# Minibinder substitutions against a lipoprotein SmpA/OmlA domain-containing protein

The target is a lipoprotein SmpA/OmlA domain-containing protein from Pseudomonadota.

Target sequence: MRPIIILCLALVGCSAGARFDKTAWRDADLSGRERAEMLPDFLTRYPLNGRTRTEIIALLGEPTPTDKWVGTEMTYVLGNDGSYMAIDHEWLLIELDQRQKAVSFETVRD

Starting binder: SPVAVMYQIKRMIDNERRRLRASGLSPEEIEREWRAFAARVMRYLDERAAGFPEEERAILYRYTEDKLRRPQ

The two are predicted to dock like this:
Amino acid sequence: MRPIIILCLALVGCSAGARFDKTAWRDADLSGRERAEMLPDFLTRYPLNGRTRTEIIALLGEPTPTDKWVGTEMTYVLGNDGSYMAIDHEWLLIELDQRQKAVSFETVRD
Amino acid sequence: SPVAVMYQIKRMIDNERRRLRASGLSPEEIEREWRAFAARVMRYLDERAAGFPEEERAILYRYTEDKLRRPQ
Repeated sequence: MRPIIILCLALVGCSAGARFDKTAWRDADLSGRERAEMLPDFLTRYPLNGRTRTEIIALLGEPTPTDKWVGTEMTYVLGNDGSYMAIDHEWLLIELDQRQKAVSFETVRD
Repeated sequence: SPVAVMYQIKRMIDNERRRLRASGLSPEEIEREWRAFAARVMRYLDERAAGFPEEERAILYRYTEDKLRRPQ
């Protein structure tokens, strides 16, 4: 029996975020971290780069309205930033090219 | 309390960023306005945190200085 791999798999499993689900994303409590915890799984299963604005809306819903990120066409609040005080929010910013296709993204705090 | 001071600093910063975004000022003018604003925030923090334990002061200063690095 070769048990050497078991520890590595257990660590990966423990560090994995939540599975992405469109209903859970839509209904997330934005004072928590439900969206932030789903984001890694979303990005793995639905890589953003090359997707159109319309395709992204079909997956994540309408962008979060905000005046914080002027010049960024698609922004999504993810919840609190996970810090000790948790008074700031974390955001997903998606940059589109002139054909309305995602070319980059980042997460930021406000 | 330290939390109350942190919320007030967040509000001050959010309001100034909003004001500068709407201002029509040049990049040089925005930088000058931001520097003056940052000095006012640090004075507020010095005054309001003076009686706090050092650990709480360290949290407030780190948060505030990080937020003040950029006007956005």

All structures and binding outcomes here are computed predictions, and none has been tested experimentally.

## Helix 1 and target D67

In round 1, upon R17Q and R21K, the complex is predicted to form about as readily as with the starting design, which remains the reference. On binder helix 1, R17 only grazes target D110, while R21 makes a salt bridge and a backbone hydrogen bond with target D67. The variant cannot be placed reliably, so whether lysine takes over that role is unknown.

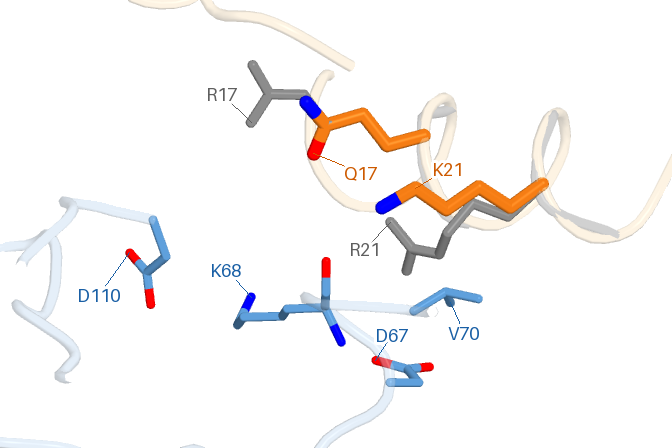
R21K and R17Q overlaid on the earlier pose near target D67, K68, V70 and D110, with old side chains gray, new ones orange and target residues blue. In every panel, a dashed line is a polar contact in that particular model; the text follows the consensus of the predictions, so the two can differ.

## Helix 3 and target D81 to D88

In round 2, the I59F/Y63R/D66E variant shows greatly improved predicted binding and becomes the reference. All three positions lie on binder helix 3. I59 had no stable contact, whereas F59 packs against target S83, Y84 and M85. Y63 lay against target I87 and hydrogen-bonded to D88; R63 instead forms salt bridges with D81 and D88 and rests against R109, despite their like charges. E66 preserves the salt bridge to target R109. Binder E56 and L60 also gain contacts with target Y84 and M85, respectively, while helix 1 loses some of its own. An aromatic ring on the hydrophobic patch and a cation between carboxylates plausibly help, although their shares cannot be separated.

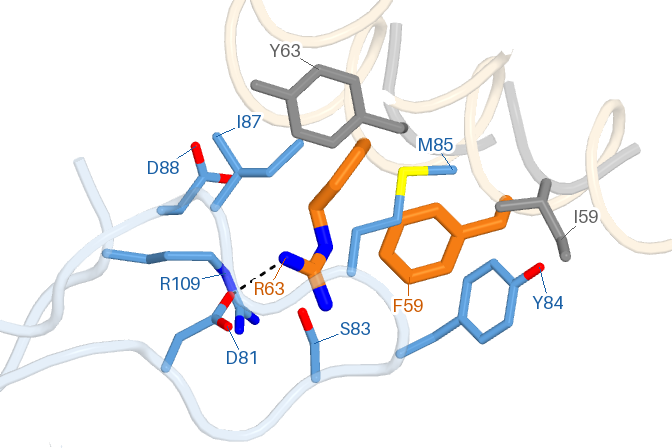
Y63R and I59F with target D81, S83, Y84, M85, I87, D88 and R109.

In round 3, versus the reference, the Y7R/E66F variant is predicted to bind worse. On helix 1, R7 still packs against target I87 as tyrosine did, but brings a charge to a nonpolar contact. F66 cannot replace the salt bridge from E66 to target R109 and finds no lasting partner. Binder R70 also leaves target W69. Either substitution could be responsible.

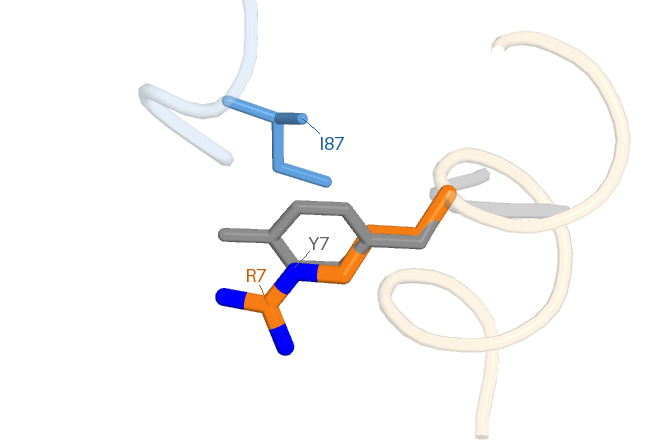
Y7R beside target I87.

In round 4, the predicted affinity of the D14Q/R21M/R63N variant comes out far behind the reference. Binder D14 pairs with target K68, R21 touches the D67 backbone and V70, and R63 bridges D81 and D88. Every replacement is neutral, so lost charge pairing is a reasonable explanation, though there is no dependable pose to confirm it.

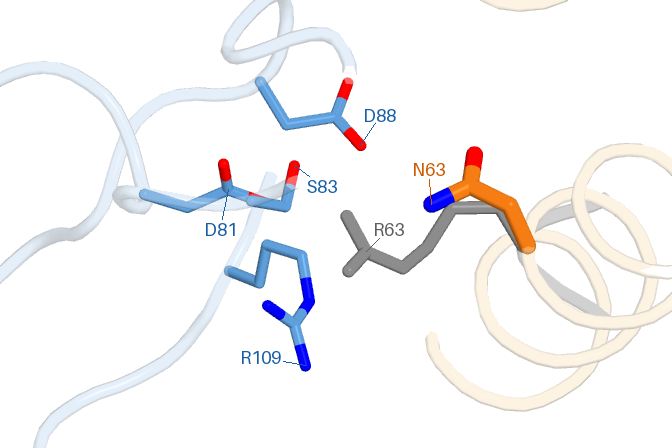
R63N overlaid on the earlier pose, with target D81, S83, D88 and R109.

In round 5, with E56I and R63K, the binder likely ranks far below the reference, and its placement is uncertain. Isoleucine cannot make the hydrogen bond that E56, on helix 3, forms with target Y84. Lysine keeps the charge at position 63 but lacks the broad guanidinium group that may help arginine span target D81 and D88. Keeping that charge is not enough in this combination.

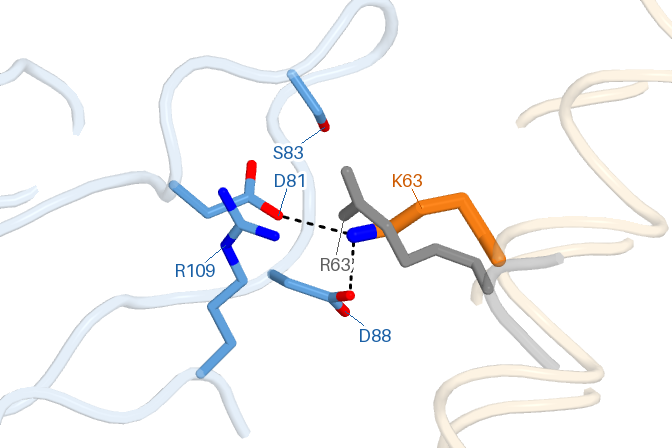
R63K with target D81, S83, D88 and R109.

In round 6, the combination of F59A, R63Y and E66S is likely a major setback. It removes the ring lying on target S83 to M85, restores the uncharged starting tyrosine near D88, and takes away the acidic partner of R109. No convincing pose emerges, perhaps because helix 3 loses packing and salt bridges together.

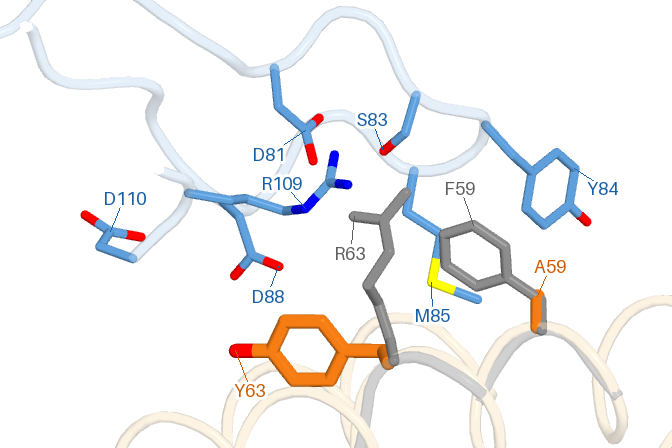
R63Y and F59A overlaid on the earlier pose, with target D81, S83, Y84, M85, D88 and R109.

In round 7, upon E56I, F59A and R63W, the complex is predicted to form far less readily. The reference uses these positions to hydrogen-bond to target Y84, cover S83 to M85, and pair with D81 and D88. Tryptophan offers bulk but no positive charge, and the all-nonpolar replacements probably suit this partly acidic surface poorly. Their contacts remain unresolved.

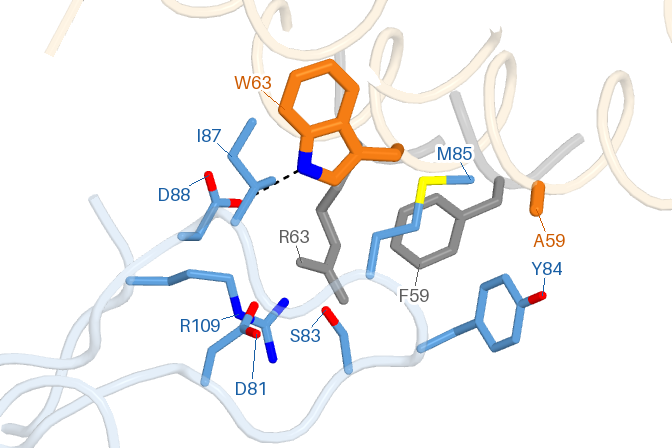
R63W and F59A with target D81, Y84, M85, I87, D88 and R109.

## Helix 1 and the binder's C-terminal loop

In round 8, the M6R/R70P variant shows sharply reduced predicted binding. M6, on helix 1, packs against target M85 and I87, while R70, in the loop after helix 3, lies against target W69. The variant has no trustworthy pose, but a charge on the hydrophobic patch could be costly, as could a rigid proline with little reach toward W69.

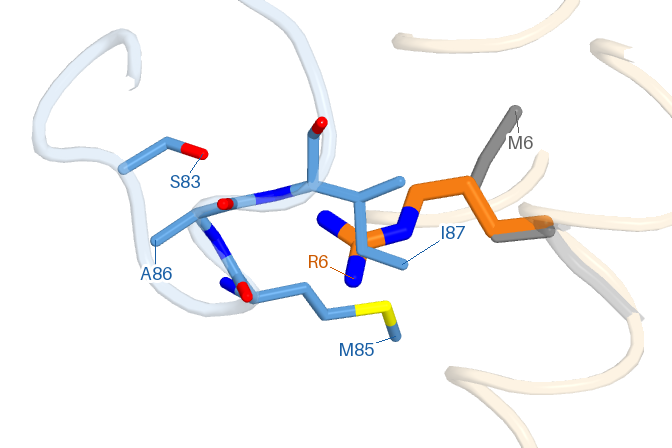
M6R overlaid on the earlier pose, with target S83, M85, A86 and I87.

In round 9, versus the reference, the V3I/R18A variant is predicted to bind much worse and cannot be positioned with confidence. On helix 1, V3 packs against target M85 and I87, and R18 forms a salt bridge with target D67. Alanine cannot keep that bridge, and the larger isoleucine may crowd the patch.

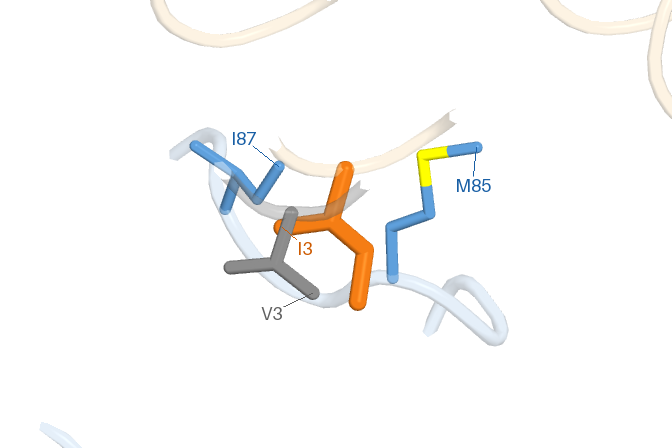
V3I beside target M85 and I87.

In round 10, the predicted affinity of the V3P/R63I/R70P variant falls far behind the reference. Prolines replace the residues touching target M85 and I87 at one end of the binder and W69 at the other. Isoleucine leaves target D81 and D88 without their arginine partner. That loss may matter, but with no settled pose it cannot be distinguished from backbone effects.

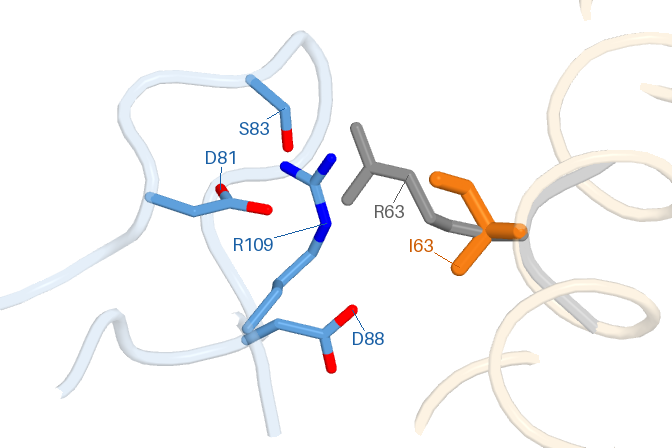
R63I overlaid on the earlier pose, with target D81, S83, D88 and R109.

In round 11, with K10F, R21P and F59I, the binder likely ranks far below the reference. K10, on helix 1, forms salt bridges with target D88 and D110 and hydrogen-bonds to the I87 backbone, none of which a phenylalanine side chain can do. Proline may distort the helix where R21 meets target D67 and V70, and F59I gives up the ring on S83 to M85. The new arrangement is undetermined.

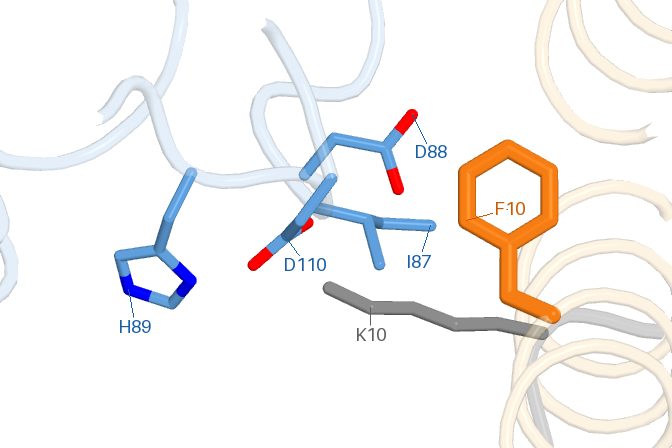
K10F overlaid on the earlier pose, with target I87, D88, H89 and D110.

In round 12, the pairing of K10E and R21K is likely a large setback, and it yields no reliable pose. Glutamate would put a negative charge where K10 pairs with target D88 and D110, inviting repulsion. R21K, beside target D67 and V70, was part of the roughly neutral variant in round 1. The charge reversal is therefore the stronger suspect, although the reference has since changed.

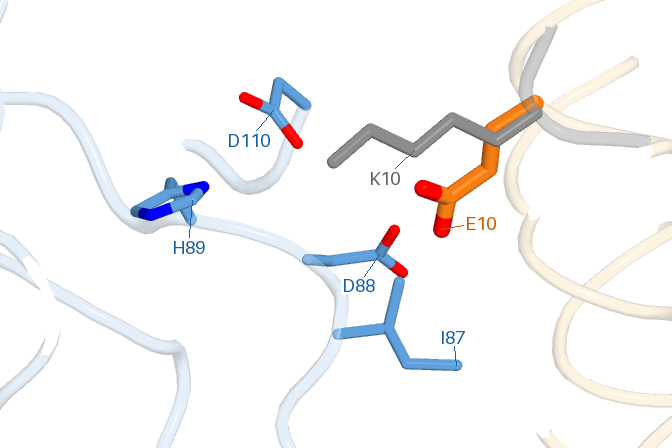
K10E overlaid on the earlier pose, with target I87, D88, H89 and D110.

## Helix 3 and target Y84 and M85

In round 13, upon E56D and A58R, the complex is predicted to form more readily, and this variant becomes the reference. The shorter D56 keeps the hydrogen bond to target Y84 but no longer packs against it, while neighboring binder E55 now does. Position 58, also on helix 3, has no persistent target contact as alanine or arginine. A better fit around Y84 is possible, but the contacts do not clearly explain the gain.

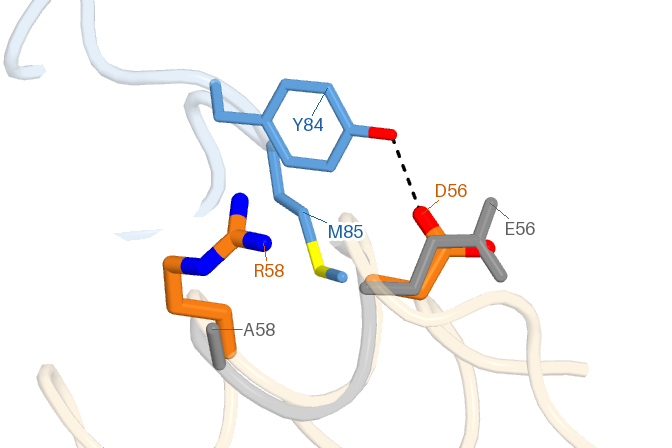
E56D and A58R with target Y84 and M85.

In round 14, the D56I/F59A variant shows reduced predicted binding. I56 packs against target Y84 in place of the aspartate's hydrogen bond, and A59 loses the phenylalanine's hold on S83, Y84 and M85. Binder E55 and R70 also lose contact with target Y84 and W69, respectively. The new nonpolar contact apparently does not make up for these losses.

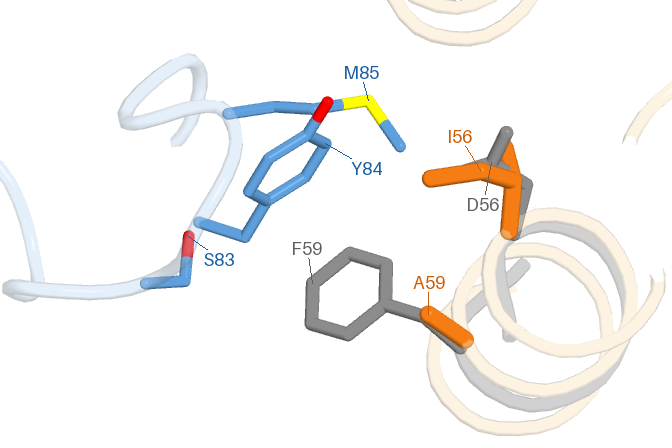
D56I and F59A with target S83, Y84 and M85.

In round 15, versus the reference, the V3L/F59I variant is predicted to bind far worse. L3 packs against target M85 as valine did, but I59 merely brushes Y84, and binder E55 and L60 lose their packing on Y84 and M85. Binder R21 regains its salt bridge to target D67 without rescuing the design. Poorer coverage of the patch by isoleucine is a plausible cause, though V3L may contribute.

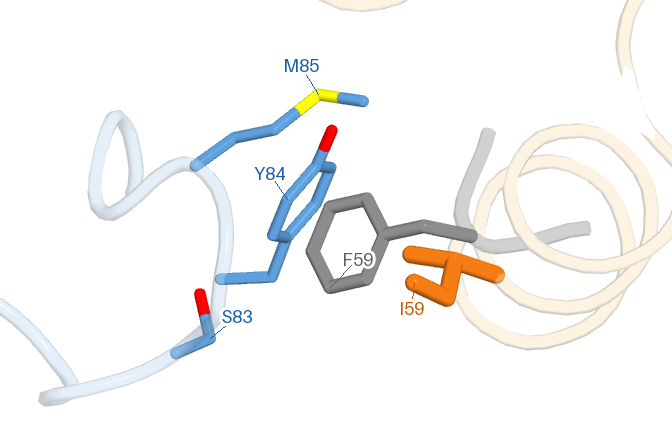
F59I with target S83, Y84 and M85.

In round 16, the predicted affinity of the D14E/R18M/F59L variant comes out far behind the reference. E14 retains the salt bridge to target K68, and L59 touches S83, Y84 and M85 as phenylalanine did. M18, however, loses the arginine's packing and salt bridge with target D67. Binder R21 also loses its hydrogen bond to that residue, and M6 leaves target M85. Despite small gains elsewhere, a looser helix 1 could explain the drop, so leucine cannot be judged alone.

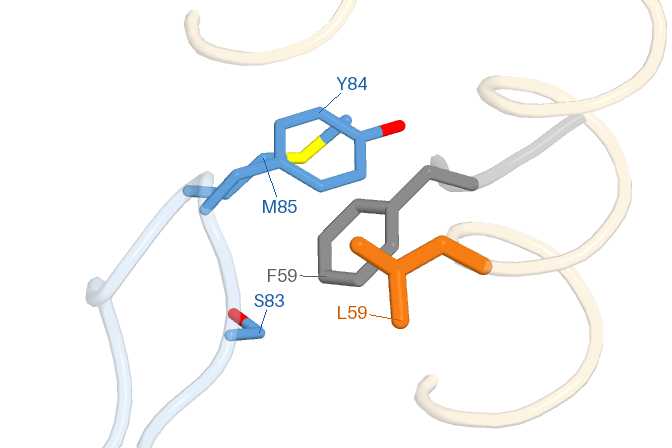
F59L with target S83, Y84 and M85.

In round 17, with R48N and L60M, the binder likely ranks above the reference and replaces it. Position 48, on helix 2, makes no sustained target contact before or after. M60, on helix 3, packs against target M85 as leucine did, and binder P2 and D56 now join it there. Binder R21 recovers its salt bridge to target D67, and R18 no longer sits close to the like-charged K68. Flexible methionine may let the helices settle more snugly, but neither substitution is tested alone.

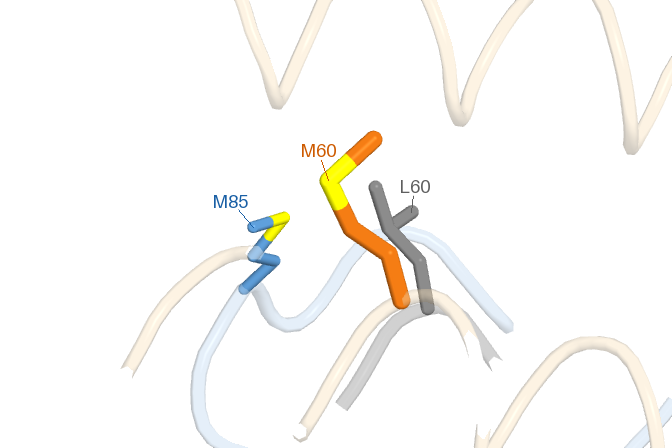
L60M beside target M85.

## The interface as a whole

The round 17 design is the best overall. It carries R48N, E56D, A58R, I59F, L60M, Y63R and D66E, has a confidently modelled interface, and is predicted to bind far better than the starting design.

Final binder: SPVAVMYQIKRMIDNERRRLRASGLSPEEIEREWRAFAARVMRYLDENAAGFPEEDRRFMYRRTEEKLRRPQ

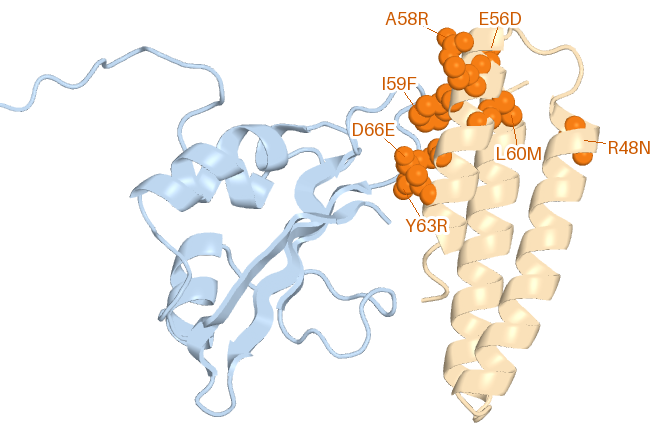
The final complex, with the target pale blue, the binder pale orange and side chains that differ from the start as orange spheres.

The predictions favor nonpolar packing around target Y84, M85 and I87. Binder P2, V3, M6 and Y7 supply it from helix 1, and F59 and M60 from helix 3. Phenylalanine is the best-supported residue at position 59, and an acidic side chain at 56 provides a hydrogen bond to target Y84.

Around that patch, they favor complementary charges: binder K10, R63 and K67 toward target D88 and D110, R18 and R21 toward target D67, D14 toward K68, and E66 toward R109.

The models argue against reversing the charge at binder position 10, replacing R63, neutralizing 18 or 66, shrinking F59, placing arginine on the hydrophobic patch, or introducing proline at contact positions. Because every round combines substitutions, these preferences are inferred from groups of changes rather than established for single residues.